Mutating a minibinder against a Ceratocystis cupredoxin

The target is a GPI-anchored cupredoxin from Ceratocystis.

Target sequence: MRFSLLTLLSATAALAAPSQVSEGTSLEARNDGVTHFVYVTENGIFPPEVHANEGDFIWFRFGYGLNSIVEGEYEQPCQSYGNGFASPSIYHTNSGYYHQVFVVDVPNTEPRWYYSSEDSRCKKGHVAVINPPSDGSQTLANYQARALRAPRVMEFSERGGQMENDN

Starting binder: GKKYIVEVYQSSPDADFLYIVVLNENGEILDFIYIPASERDKVPEYAEELVEKIRKRLEAEEAQ

This is the structural model for those sequences.
Amino acid sequence: MRFSLLTLLSATAALAAPSQVSEGTSLEARNDGVTHFVYVTENGIFPPEVHANEGDFIWFRFGYGLNSIVEGEYEQPCQSYGNGFASPSIYHTNSGYYHQVFVVDVPNTEPRWYYSSEDSRCKKGHVAVINPPSDGSQTLANYQARALRAPRVMEFSERGGQMENDN
Amino acid sequence: GKKYIVEVYQSSPDADFLYIVVLNENGEILDFIYIPASERDKVPEYAEELVEKIRKRLEAEEAQ
Repeated sequence: MRFSLLTLLSATAALAAPSQVSEGTSLEARNDGVTHFVYVTENGIFPPEVHANEGDFIWFRFGYGLNSIVEGEYEQPCQSYGNGFASPSIYHTNSGYYHQVFVVDVPNTEPRWYYSSEDSRCKKGHVAVINPPSDGSQTLANYQARALRAPRVMEFSERGGQMENDN
Repeated sequence: GKKYIVEVYQSSPDADFLYIVVLNENGEILDFIYIPASERDKVPEYAEELVEKIRKRLEAEEAQ
């Protein structure tokens, strides 16, 4: 029997967004993709797993403190991927979130693995994934476990993606 | 004072971590943490600590 506090697998991210988009979009032109919000704070990345379709967008919101996110590869946690995205370092000193978002396009459903790149947070398990493989060959749990053991964290200037106002 | 909503999320049944998410009455995410799934019985304690951290931060901003 569970507590009244619900443990929801993918309830926040996966179930609502992909269902809504896949039924309408798969049969027609794909000009109206869904936006997926991802929150990055000193405490982690939430939700840590996003299921998005081609044409969707990821909007990264940055919380209190100094935060950034960087795309890497599943096999090399906490190291940047040369063709991946990397946000600027965003410093925010109030409650809530910085007024701009970092926007990353979803050009296909291939897995993309990324991490929080300030203060060695990747080595504290602050990692996440867009579209993990459905066959379970690469998992967030395994990526996190290996990130905790990573020898170092690489930080990069911004690349792929854009800062935009949060309207 | 202010009321907060606490939700607990887990990305899969076998996930090593639980996420404790604090929202305001409007459903906006104020902050979150994650803890080892083996510490599930400590969720109330972790949630109370997180809510208090959020409350203190908001009060400090109002005093500015």

All structures and mutation effects described here came from computation, and none was measured in the laboratory.

The first variant, V6F/I29A, changed a binder strand valine with no steady target contact and a loop isoleucine that lay against target Y39 and F46, its backbone hydrogen-bonded to Y97. The pair was predicted to be severely damaging, and the starting design remained the reference. No reliable complex emerged. Alanine may have left a hydrophobic gap, or phenylalanine may have crowded the binder's fold, but the effects could not be separated.

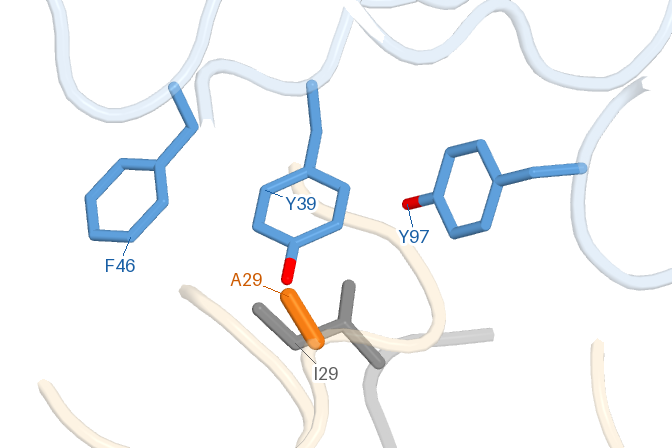
I29A beside target Y39, F46 and Y97, with the old side chain gray, the new one orange and target residues blue. Only one of the repeated predictions is pictured each time, with dashes for its possible hydrogen bonds; some don't hold up in repeat predictions, and the text doesn't count them.

K2R/D16L altered two binder loop residues: K2 had no lasting target contact, and D16 only grazed target A141. This variant was more likely to bind, by the model, and became the reference. The binder shifted, and L16 rested against target A141, Q144 and A145, while R2 still made no steady contact. Leucine plausibly suited this alanine-rich helical surface better than a carboxylate, although neither mutation was tested alone.

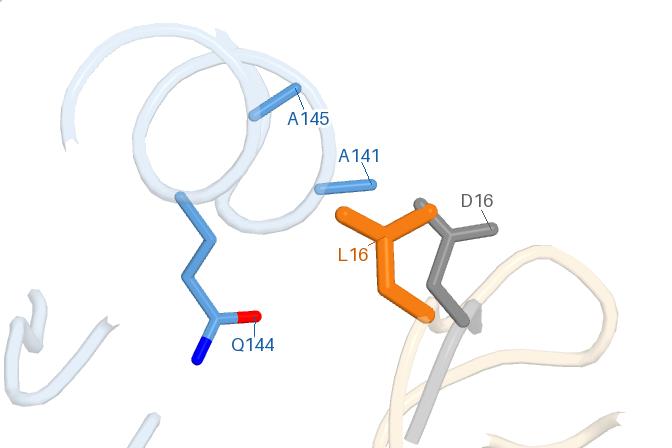
D16L with target A141, Q144 and A145.

Y19D replaced a tyrosine on the binder's second strand that lay against target F46 and P48. The mutation was expected to hurt greatly and was dropped. In a shifted pose, D19 still reached F46, but both it and binder Y9 lost P48. New polar contacts elsewhere, including a salt bridge from binder K53 to target E42, did not compensate. A short, charged side chain was probably a poor cover for these nonpolar rings.

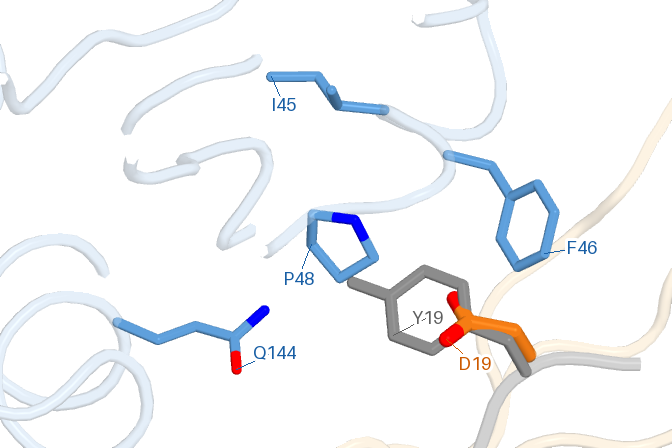
Y19D with target I45, F46, P48 and Q144.

S11P changed a binder loop serine that brushed target E49 and L140. Proline was predicted to be advantageous and joined the reference. It settled against L140, and binder Y34 gained a hydrogen bond to the backbone of target I45. The proline ring may have offered a better nonpolar surface while stiffening the loop.

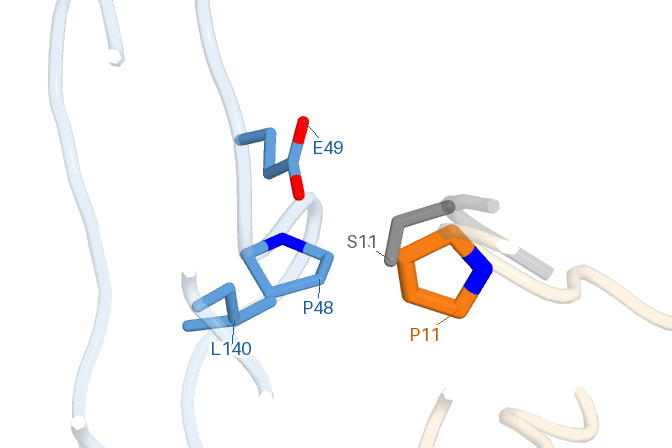
S11P with target P48, E49 and L140.

In the binder's helix, L58E replaced a leucine then in only light contact with target S95. The model rated binding about equally likely, so the reference kept leucine. Glutamate touched S95 just as lightly, suggesting that this position contributed little.

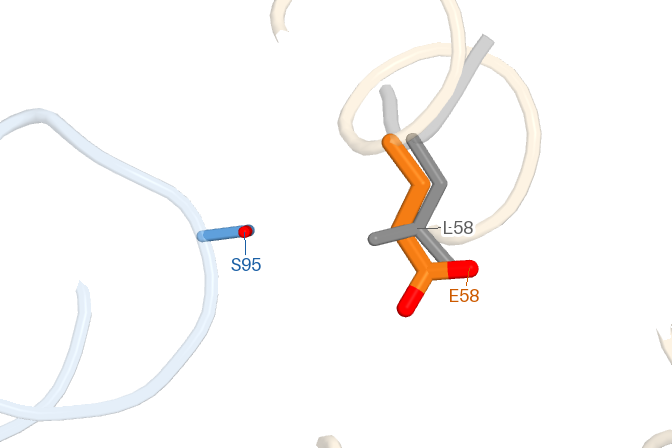
L58E with target S95.

D31H exchanged an aspartate on the binder's third strand that hydrogen-bonded to target N43. This variant was far less likely to bind, by the model, and was set aside. Histidine also bonded to N43, while the pose moved and binder P11 reached target P48. The contacts did not explain the penalty, though aspartate's compact shape or negative charge may have mattered.

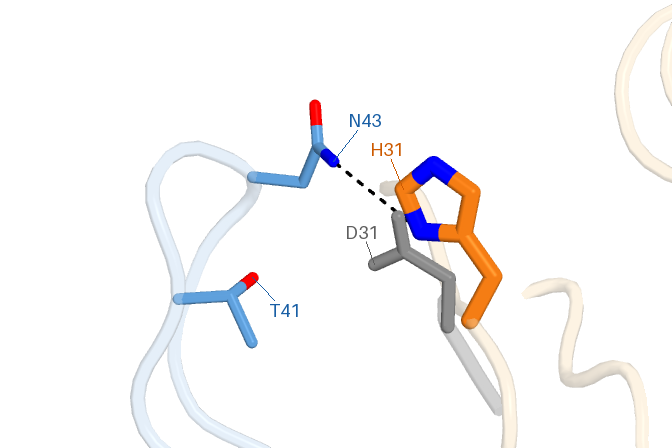
D31H with target T41 and N43.

I29L swapped the binder isoleucine lying against target Y39 and F46 for its isomer. The exchange was predicted to be damaging, and isoleucine stayed. Leucine kept both contacts and the backbone hydrogen bond to target Y97, but the binder repositioned. Because the two side chains have the same size, isoleucine's branch near the backbone may have given the better fit.

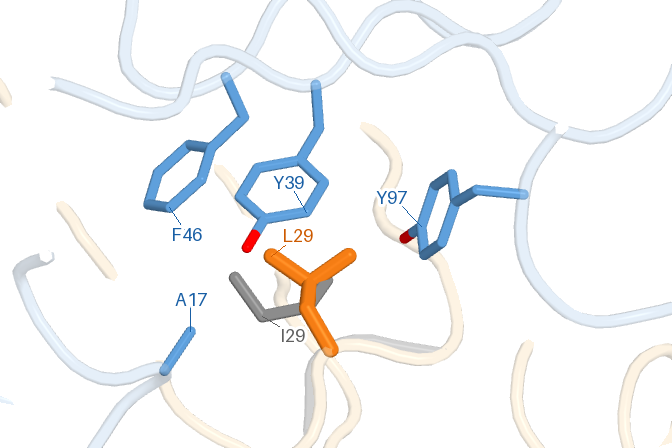
I29L with target Y39, F46 and Y97, the old binder superimposed on the new pose.

On the binder's first strand, Y9K replaced a tyrosine that contacted target F46 and P48. Lysine was expected to hurt badly and was not kept. It retained F46 but lost P48. A flexible, charged chain probably could not cover both residues as a broad aromatic ring did.

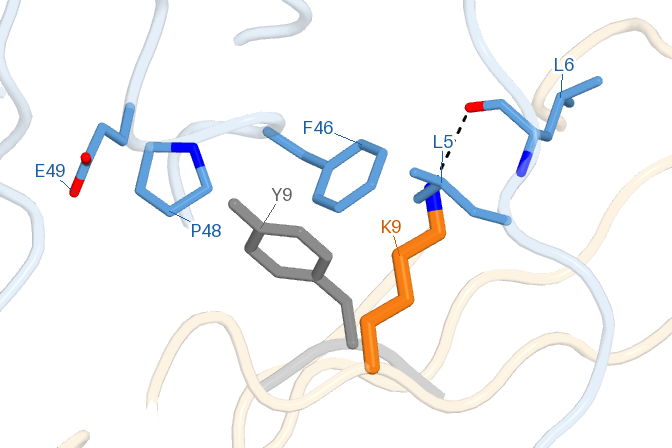
Y9K with target F46, P48 and E49.

Y34L changed a tyrosine on the binder's third strand that rested against target G44 and H126 and hydrogen-bonded to the backbone of I45. By the model, this variant was more likely to bind, and it became the reference. Leucine only skimmed target N43, G44, G125, H126 and Q144, but binder F17 gained contact with target L148. The smaller side chain may have let neighboring residues seat better, outweighing the lost hydrogen bond.

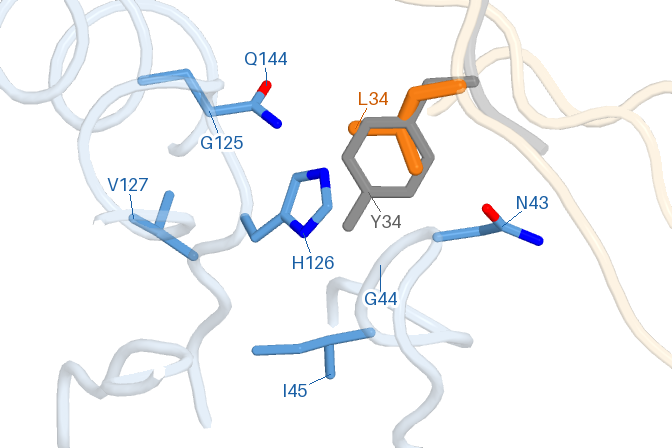
Y34L with target N43, G44, I45, G125, H126 and Q144.

Y19R/I33V combined two binder strand mutations. Y19 lay against target F46 and P48 and by now hydrogen-bonded to Q144, while I33 contacted target N43. Together they were predicted to be highly damaging, leaving the reference unchanged. The model found no dependable binding arrangement. Another charge in place of Y19 was a plausible cause, given Y19D, but a contribution from valine could not be excluded.

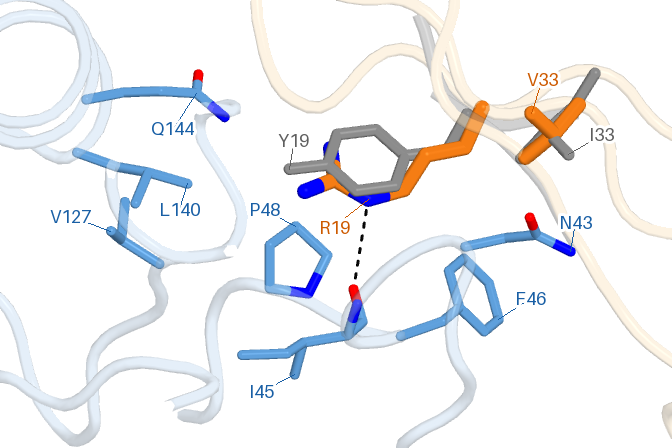
Y19R/I33V with target N43, F46, P48 and Q144.

P11S restored the binder's original serine in place of the proline resting on target L140. The reversal was predicted to be tolerated, with no clear change, and proline was retained. The pose shifted, leaving serine in glancing contact with target M1, E49 and L140. Proline's earlier benefit may therefore have depended on its surroundings, which now included L34.

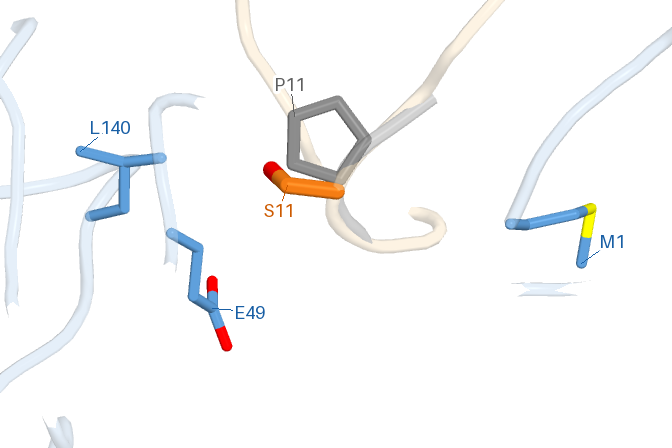
P11S with target M1, E49 and L140, the old binder overlaid on the new pose.

L30V shortened a leucine on the binder's third strand that had only a faint contact with target Y97. It was expected neither to help nor to hurt, and was not adopted. V30 formed a backbone hydrogen bond to Y97. Such a bond needs no particular side chain, and either hydrophobic residue seemed adequate here.

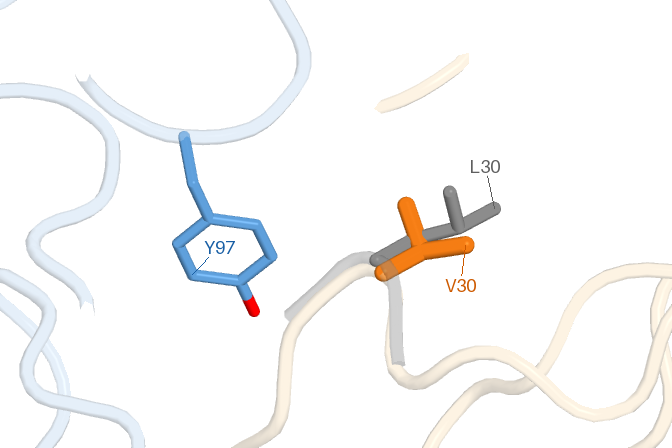
L30V with target Y97, the old binder superimposed on the new pose.

F32K replaced a phenylalanine on the same binder strand that nestled among target Y39, T41, G44, I45 and F46, with a backbone hydrogen bond to N43. The model made this variant much less likely to bind, so phenylalanine stayed. No trustworthy pose was obtained. Lysine presumably failed to fill the site and would have brought a charge into largely nonpolar surroundings.

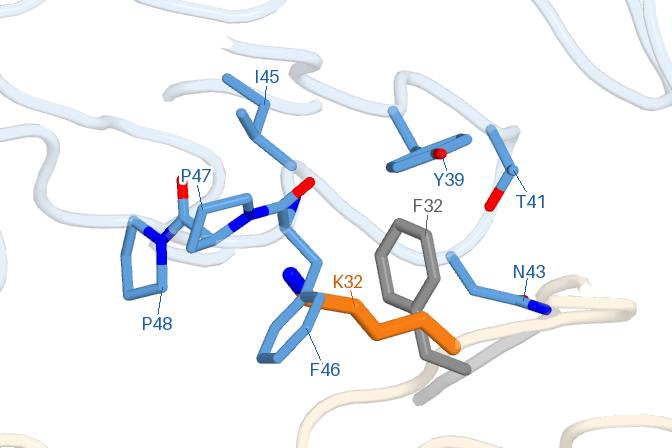
F32K with target Y39, T41, N43, I45 and F46, the variant overlaid on the earlier design's pose.

E61Q neutralized a glutamate in the binder's helix that lay against target N94 and S95, hydrogen-bonding to the latter's side chain and backbone. Glutamine was predicted to be tolerated but brought no gain, and the reference stood. It preserved these interactions despite a shift in pose, suggesting that the negative charge was dispensable.

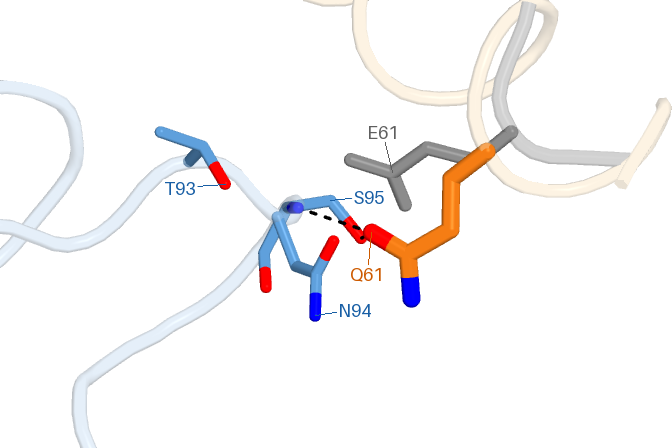
E61Q with target T93, N94 and S95.

Also in the binder's helix, K53L removed a lysine that formed a salt bridge with target E42. The likelihood of binding was about the same, by the model, and lysine was kept. The pose moved, and leucine had no persistent target contact. The bridge apparently added little, as is common when water competes for charged groups.

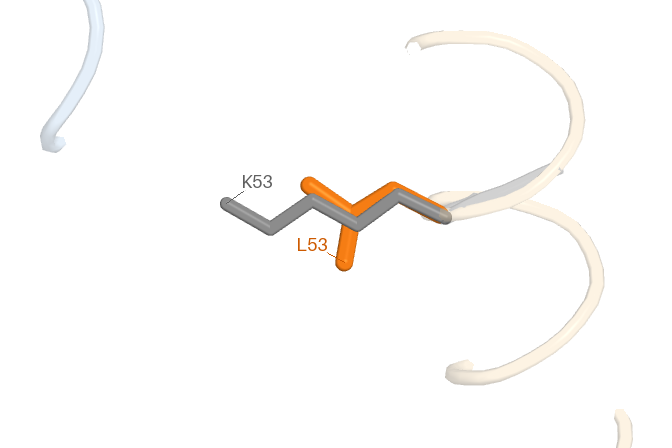
K53L, with the old binder overlaid on the new pose and no target residue near enough to draw.

F32Y added a hydroxyl to the binder ring lodged among target Y39, T41, G44, I45 and F46. The mutation was expected to hurt and was not carried forward. Tyrosine kept those contacts and added hydrogen bonds to the target's T41 side chain and the backbone of Y39, V40, T41 and G44. However, binder K53 lost target E42, and binder L58 lost target S95. Those contacts had seemed dispensable, so the cost more plausibly lay in burying a polar group or crowding a snug site.

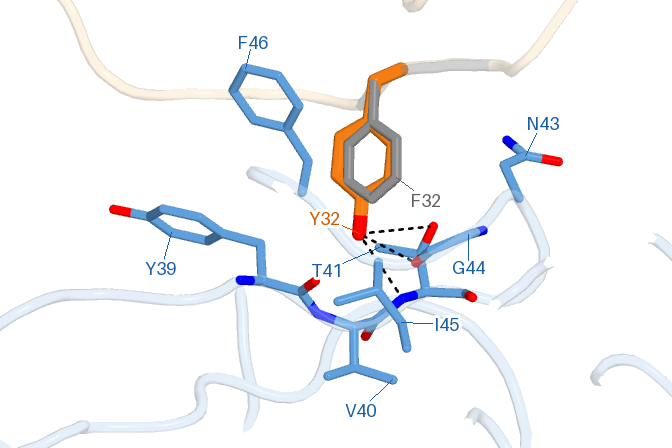
F32Y with target Y39, V40, T41, G44, I45 and F46, the old binder superimposed on the new pose.

The best design overall carried K2R/S11P/D16L/Y34L. It had a confidently modelled interface and was far more likely to bind than the starting design, by the model.

Final binder: GRKYIVEVYQPSPDALFLYIVVLNENGEILDFILIPASERDKVPEYAEELVEKIRKRLEAEEAQ

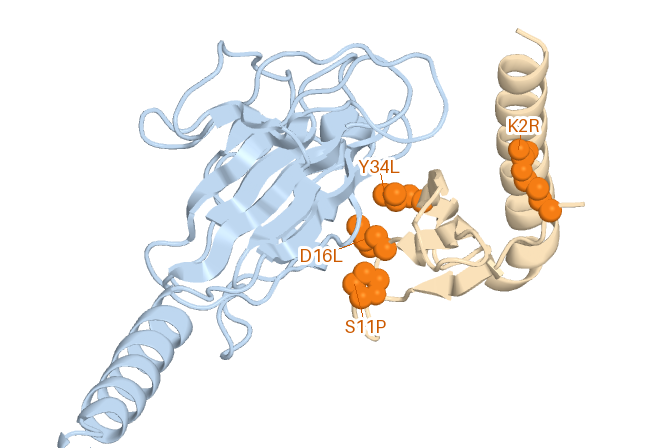
The final complex, with the target pale blue, the binder pale orange and side chains that differ from the start as orange spheres.

For this target, the predictions favored a hydrophobic cluster around its F46. Binder Y9 and Y19 covered target F46 and P48, V21 adjoined F46, I29 fitted against Y39 and F46, and F32 filled the site bordered by Y39, T41 and G44 through F46. The preferred side chains were aromatic at binder positions 9 and 19, isoleucine at 29 and phenylalanine at 32. At 31, aspartate, hydrogen-bonded to target T41 and N43, was strongly favored over histidine.

Beside this core, the predictions favored nonpolar contacts with the target helix from L140 to L148, supplied by binder L16, F17 and, less decisively, P11, along with leucine rather than tyrosine at 34. Binder positions 30, 53, 58 and 61 accepted the substitutions tried. The changes to avoid, by the model, were charges at binder positions 9, 19 and 32, and even conservative swaps at 29 and 32, where an equal size or extra hydrogen bonds did not ensure an equally good fit.